# Nanobody design against the VAPA MSP domain

The target is the MSP domain of human vesicle-associated membrane protein-associated protein A (VAPA).

Target sequence: ILVLDPPTDLKFKGPFTDVVTTNLKLRNPSDRKVCFKVKTTAPRRYCVRPNSGIIDPGSTVTVSVMLQPFDYDPNEKSKHKFMVQTIFAPPNTSDMEAVWKEAKPDELMDSKLRCVFE

Starting nanobody, numbered sequentially along the chain: EVQLVESGGGLVQPGGSLRLSCAASGFTFRFYVMSWVRQAPGKGLEWIGRIWFAGFTDYNPSLKSLVTISRDNSKNTLYLQMNSLRAEDTATYYCAREGDRGSWDDDYLLNFDYWGQGTTVTVSS

All structures and binding outcomes here are predictions from a modelled interface, not measurements.

## CDR3 and the neighbouring loops

Per the model, Arg101Tyr in the nanobody's CDR3 probably impairs recognition of the target. It trades a flexible positive side chain for a neutral aromatic one. Neither version is placed reliably on the target, so contacts cannot explain the loss. The starting design remains the reference, meaning the best design so far.

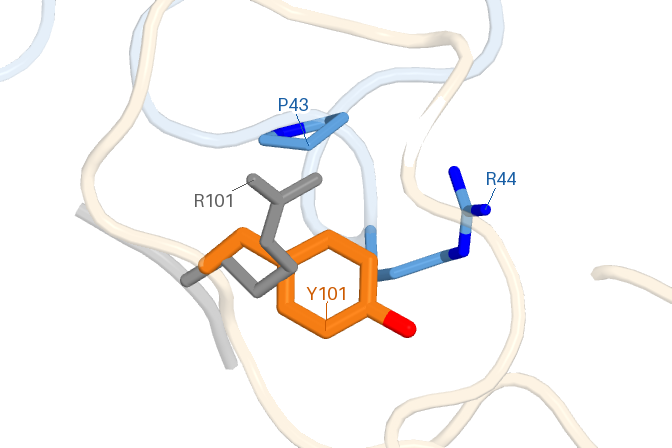
Arg101Tyr with target Pro43 and Arg44, showing the old side chain in gray, the new one in orange and target residues in blue. Throughout, dashed lines are the polar contacts of just the one model drawn; a bond that most other predictions lack is treated as absent in the text.

Gly102Asp is predicted to be a probable impairment. Aspartate adds negative charge and restricts a CDR3 backbone that glycine leaves flexible. Either could matter, but the binding geometry is uncertain before and after.

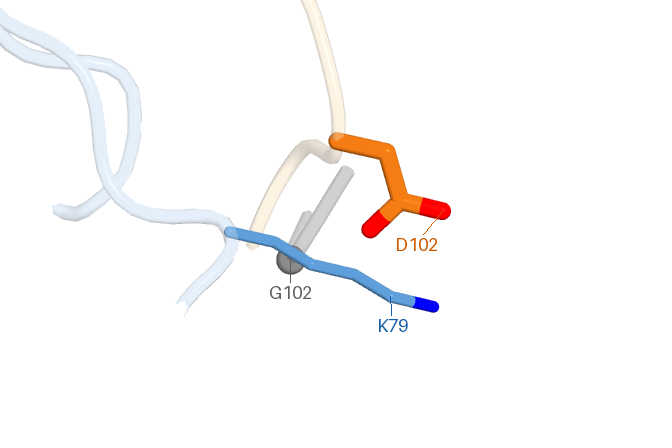
Gly102Asp with target Lys79, the old binder laid onto the new pose.

The thing to know about Asn111Tyr is that it leaves the predicted interaction about where it was. A small amide in CDR3 becomes a large phenol, still without a dependable binding mode, and the reference keeps asparagine.

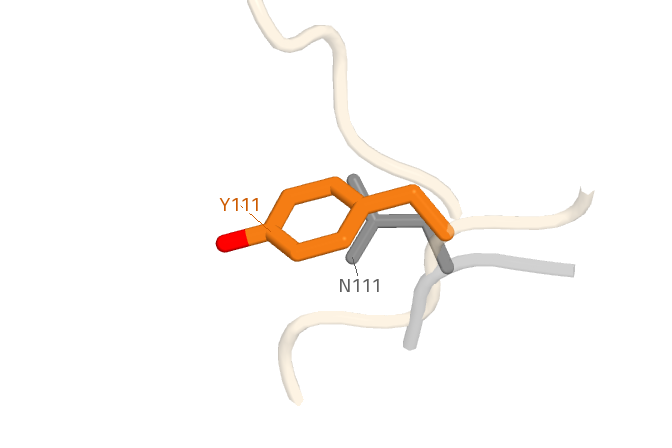
Asn111Tyr, with no target residue close enough to draw.

One would expect the Arg30Leu + Leu109Gln mutant to bind more weakly than the reference. CDR1 loses a positive charge while CDR3 exchanges a hydrophobic side chain for a polar one. With two simultaneous changes and no trustworthy contacts, neither can be singled out.

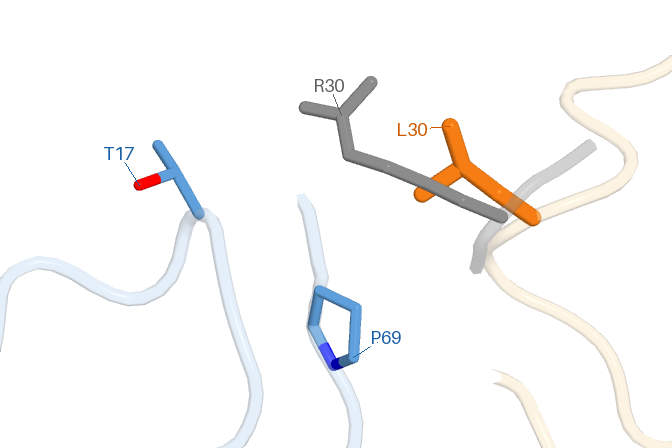
Arg30Leu with target Thr17 and Pro69.

According to the model, Ser103His probably leaves recognition unchanged. An imidazole replaces a small hydroxyl in CDR3, the nanobody's placement stays unresolved, and the substitution is not carried forward.

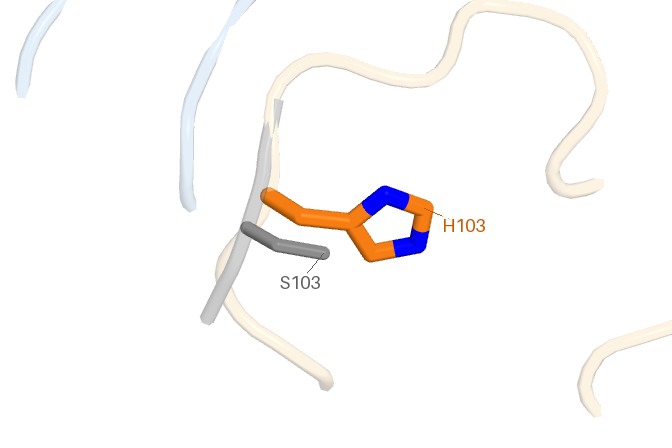
Ser103His, with no target residue within drawing range.

For Trp52Leu + Gly102Glu + Asn111Tyr, the prediction is a probable impairment. The mutant removes a broad aromatic surface from CDR2 and adds an acid and a ring to CDR3. Both acids tried at position 102 appear in poorer mutants, which may suggest they suit it badly, but glutamate is not tested alone and no reliable contacts support the idea.

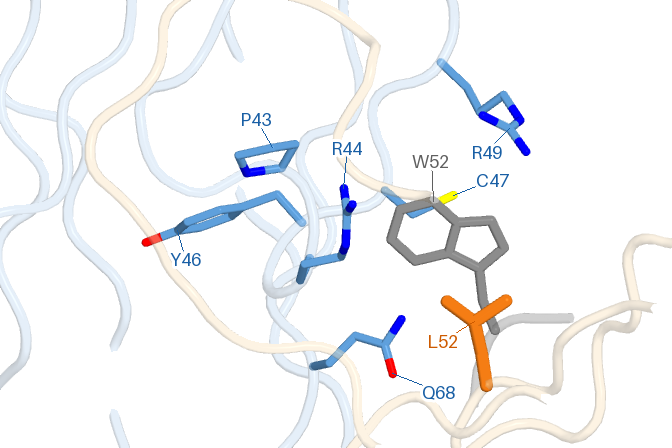
Trp52Leu with target Pro43, Arg44, Tyr46, Cys47, Arg49 and Gln68.

The main point about Ser103Leu is that it weakens the computed interaction. Since histidine is tolerated here, leucine's branched shape or lack of polarity seems a likelier cause than size alone, though the complex is too uncertain to tell.

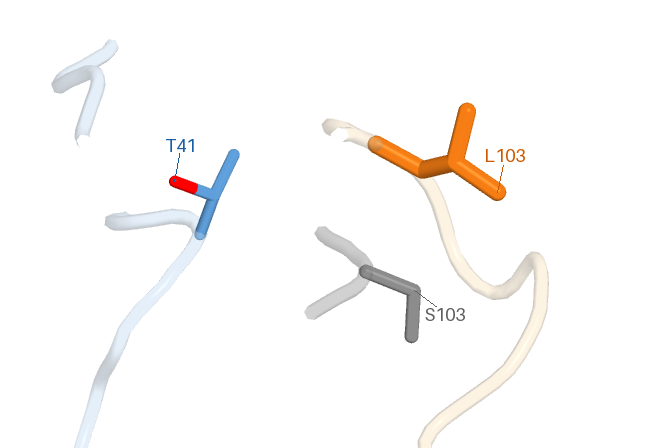
Ser103Leu with target Thr41.

Val33Ile + Phe56Tyr + Arg101Gly would be expected to bind less tightly than the reference. It adds a methyl group in CDR1 and a hydroxyl in CDR2, and removes a charged side chain from CDR3. No credible binding mode emerges to separate these effects, and the starting design is still the reference.

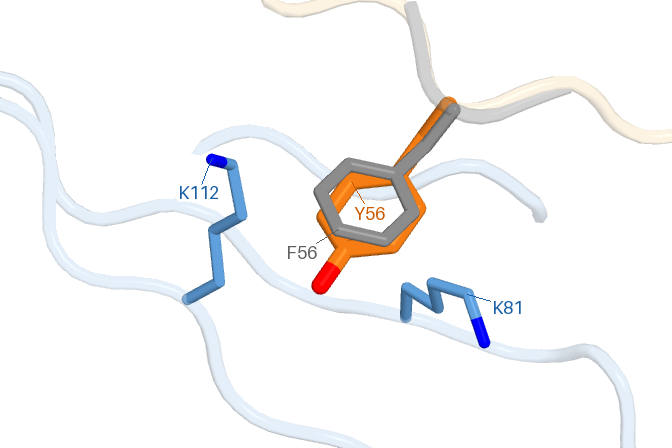
Phe56Tyr with target Lys81 and Lys112, the old binder laid onto the new pose.

## CDR2 and the target loop around Pro69

Per the model, Phe53Ser + Arg101Ile probably enhances recognition slightly. Where the starting design has no settled placement, this mutant has interpretable contacts. Ser53 in CDR2 makes a backbone hydrogen bond to target Gln68 and rests against target Pro69, while Ile101 makes no lasting contact.

A smaller residue at 53 may let CDR2 approach this target loop, and removing Arg101 may ease repulsion from a site rich in lysine and arginine. Neither effect is isolated. Both substitutions are carried forward in the new reference.

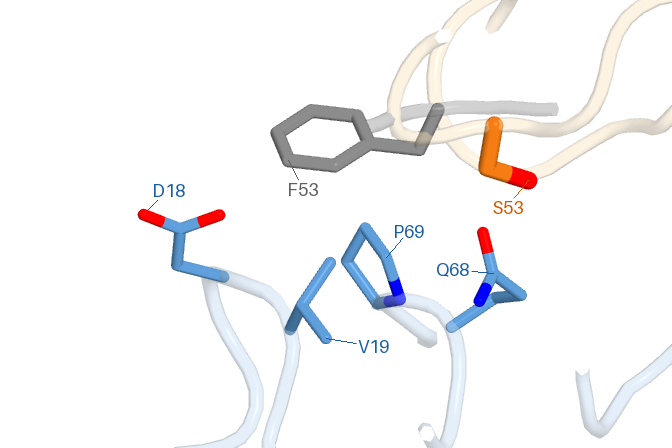
Phe53Ser with target Asp18, Val19, Gln68 and Pro69.

## CDR1, CDR3 and the surface around target Thr41

Arg30Trp + Trp104His is modelled as a probable impairment. In the reference, binder Arg30 hydrogen-bonds to the backbone of target Thr17, and binder Trp104 lies against target Lys39, Thr40, Thr41, Lys81, Phe82 and Met83. The mutant can no longer be placed with confidence. Histidine plausibly covers too little of the patch under the indole, and tryptophan at 30 may be unable to reproduce arginine's hydrogen bond. Either could account for the loss.

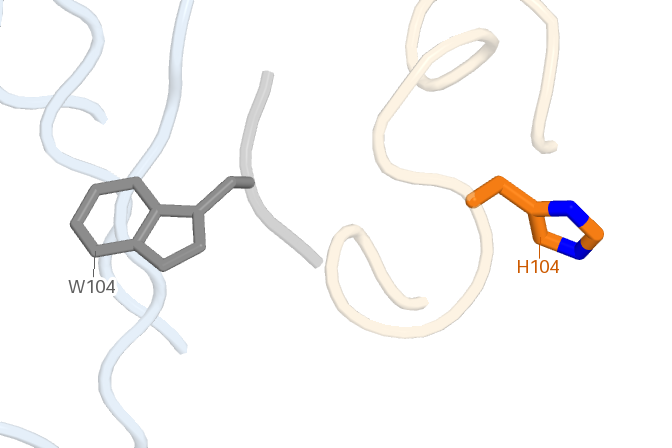
Trp104His, the old binder laid onto the new pose, with no target residue close enough to draw.

The thing to know about Asn111Tyr on this reference is that it strengthens the predicted interaction. Neither asparagine nor tyrosine touches the target consistently, so contacts do not explain the gain. The ring might support the CDR3 shape used in this binding mode. The same substitution is neutral in the starting design, so its value appears to depend on the surrounding sequence. Tyr111 joins the reference.

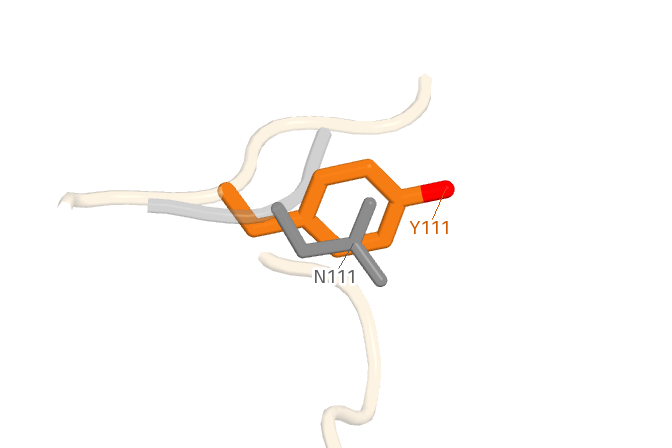
Asn111Tyr, with no target residue near enough to be shown.

One would expect Ser103Trp to bind far more weakly than the reference. Binder Ser103 shares a backbone-to-backbone hydrogen bond with target Thr41, and with tryptophan the complex loses its defined arrangement. Such a bond needs no particular side chain, but it does need the two chains close together. A bulky hydrophobic group may prevent that approach or displace neighbouring Trp104. This fits the earlier loss with leucine, while the neutral result with histidine in the starting design cautions against blaming size alone.

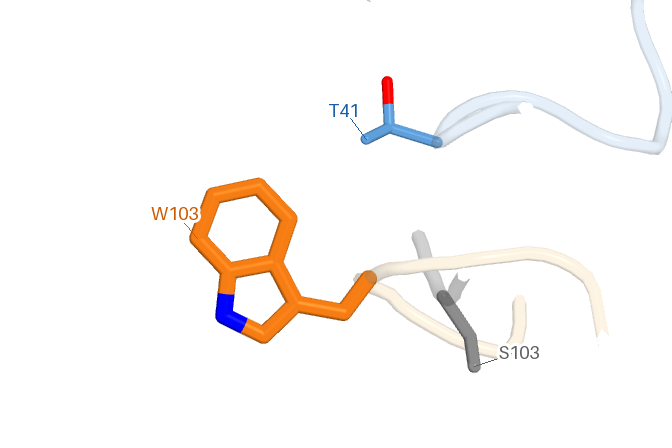
Ser103Trp with target Thr41.

## CDR2 and CDR3 around target Arg44 and Cys47

According to the model, Trp52Leu + Ser53Val probably impairs recognition severely. In the reference, binder Trp52 sits against target Arg44, Tyr46, Cys47 and Gln68, beside Ser53 and its contacts with target Gln68 and Pro69. The mutant has no dependable placement. Leucine lacks the flat indole face that suits arginine and aromatic neighbours, and branched valine may disturb the backbone hydrogen bond. Both mutants containing Trp52Leu fare worse, though neither tests it alone.

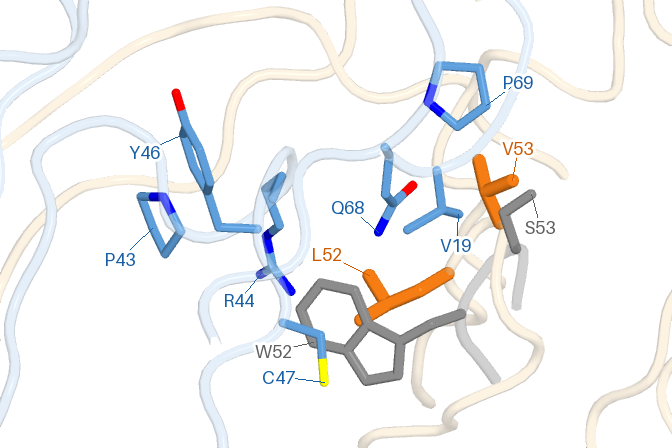
Trp52Leu + Ser53Val with target Val19, Pro43, Arg44, Tyr46, Cys47, Gln68 and Pro69.

For Phe56Tyr + Asp106Gly + Tyr108Asp, the prediction is a probable improvement, and a large one. Binder Tyr56 lies against target Cys47 and Met66, as phenylalanine does. In CDR3, Asp106 leans on target Lys39, whereas Gly106 only grazes target Pro43 and Arg44. Tyr108 brushes target Arg44, and its replacement, Asp108, has no persistent contact.

Two unchanged binder residues gain salt bridges: Asp105 with target Lys39, and Asp107 with target Arg44. Glycine's flexibility and the removal of a bulky ring may let CDR3 turn these acids toward their partners, although no single substitution can take the credit. All three are kept.

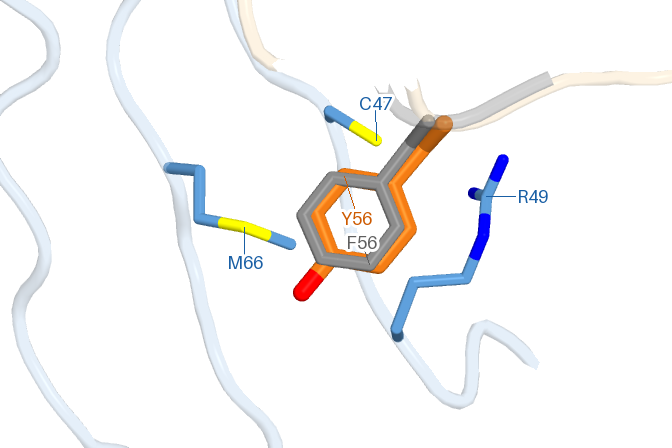
Phe56Tyr with target Cys47, Arg49 and Met66.

## The whole interface

The best design carries Phe53Ser + Phe56Tyr + Arg101Ile + Asp106Gly + Tyr108Asp + Asn111Tyr. It is predicted to bind far better than the starting nanobody, with moderate confidence in the modelled interface.

Final sequence: EVQLVESGGGLVQPGGSLRLSCAASGFTFRFYVMSWVRQAPGKGLEWIGRIWSAGYTDYNPSLKSLVTISRDNSKNTLYLQMNSLRAEDTATYYCAREGDIGSWDGDDLLYFDYWGQGTTVTVSS

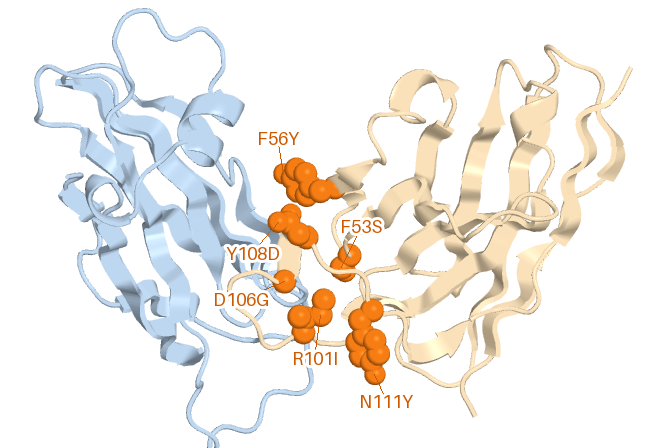
The final complex, with the target in pale blue, the binder in pale orange and side chains that differ from the start as orange spheres.

The predictions favor a binder that meets this target's positive charges with well-placed acids. Binder Glu98 and Asp107 pair with target Arg44, Asp105 with target Lys39, and Asp58 with target Arg49. Target Arg44 is central, also touching binder Val33 and hydrogen-bonding to the backbone of binder Leu109. Binder Arg50 puts a like charge near it, a possible liability that remains untested.

Aromatic side chains supply most of the modelled packing: Trp52 beside target Arg44 and Tyr46, Trp104 between target Thr41 and Met83, Tyr56 on target Cys47 and Met66, and Phe31 along target Pro69 to Asp71. The predictions also favor small serines at 53 and 103, where the backbone makes the hydrogen bonds, along with Arg30 reaching target Thr17 and Tyr111 in an apparently indirect role. Ile101, Gly106 and Asp108 are supported only within their combinations. The changes to avoid, on these predictions, are bulky hydrophobic residues at 103 and, on the weaker evidence of combined substitutions, hydrophobic residues at 53 or smaller replacements for either interface tryptophan.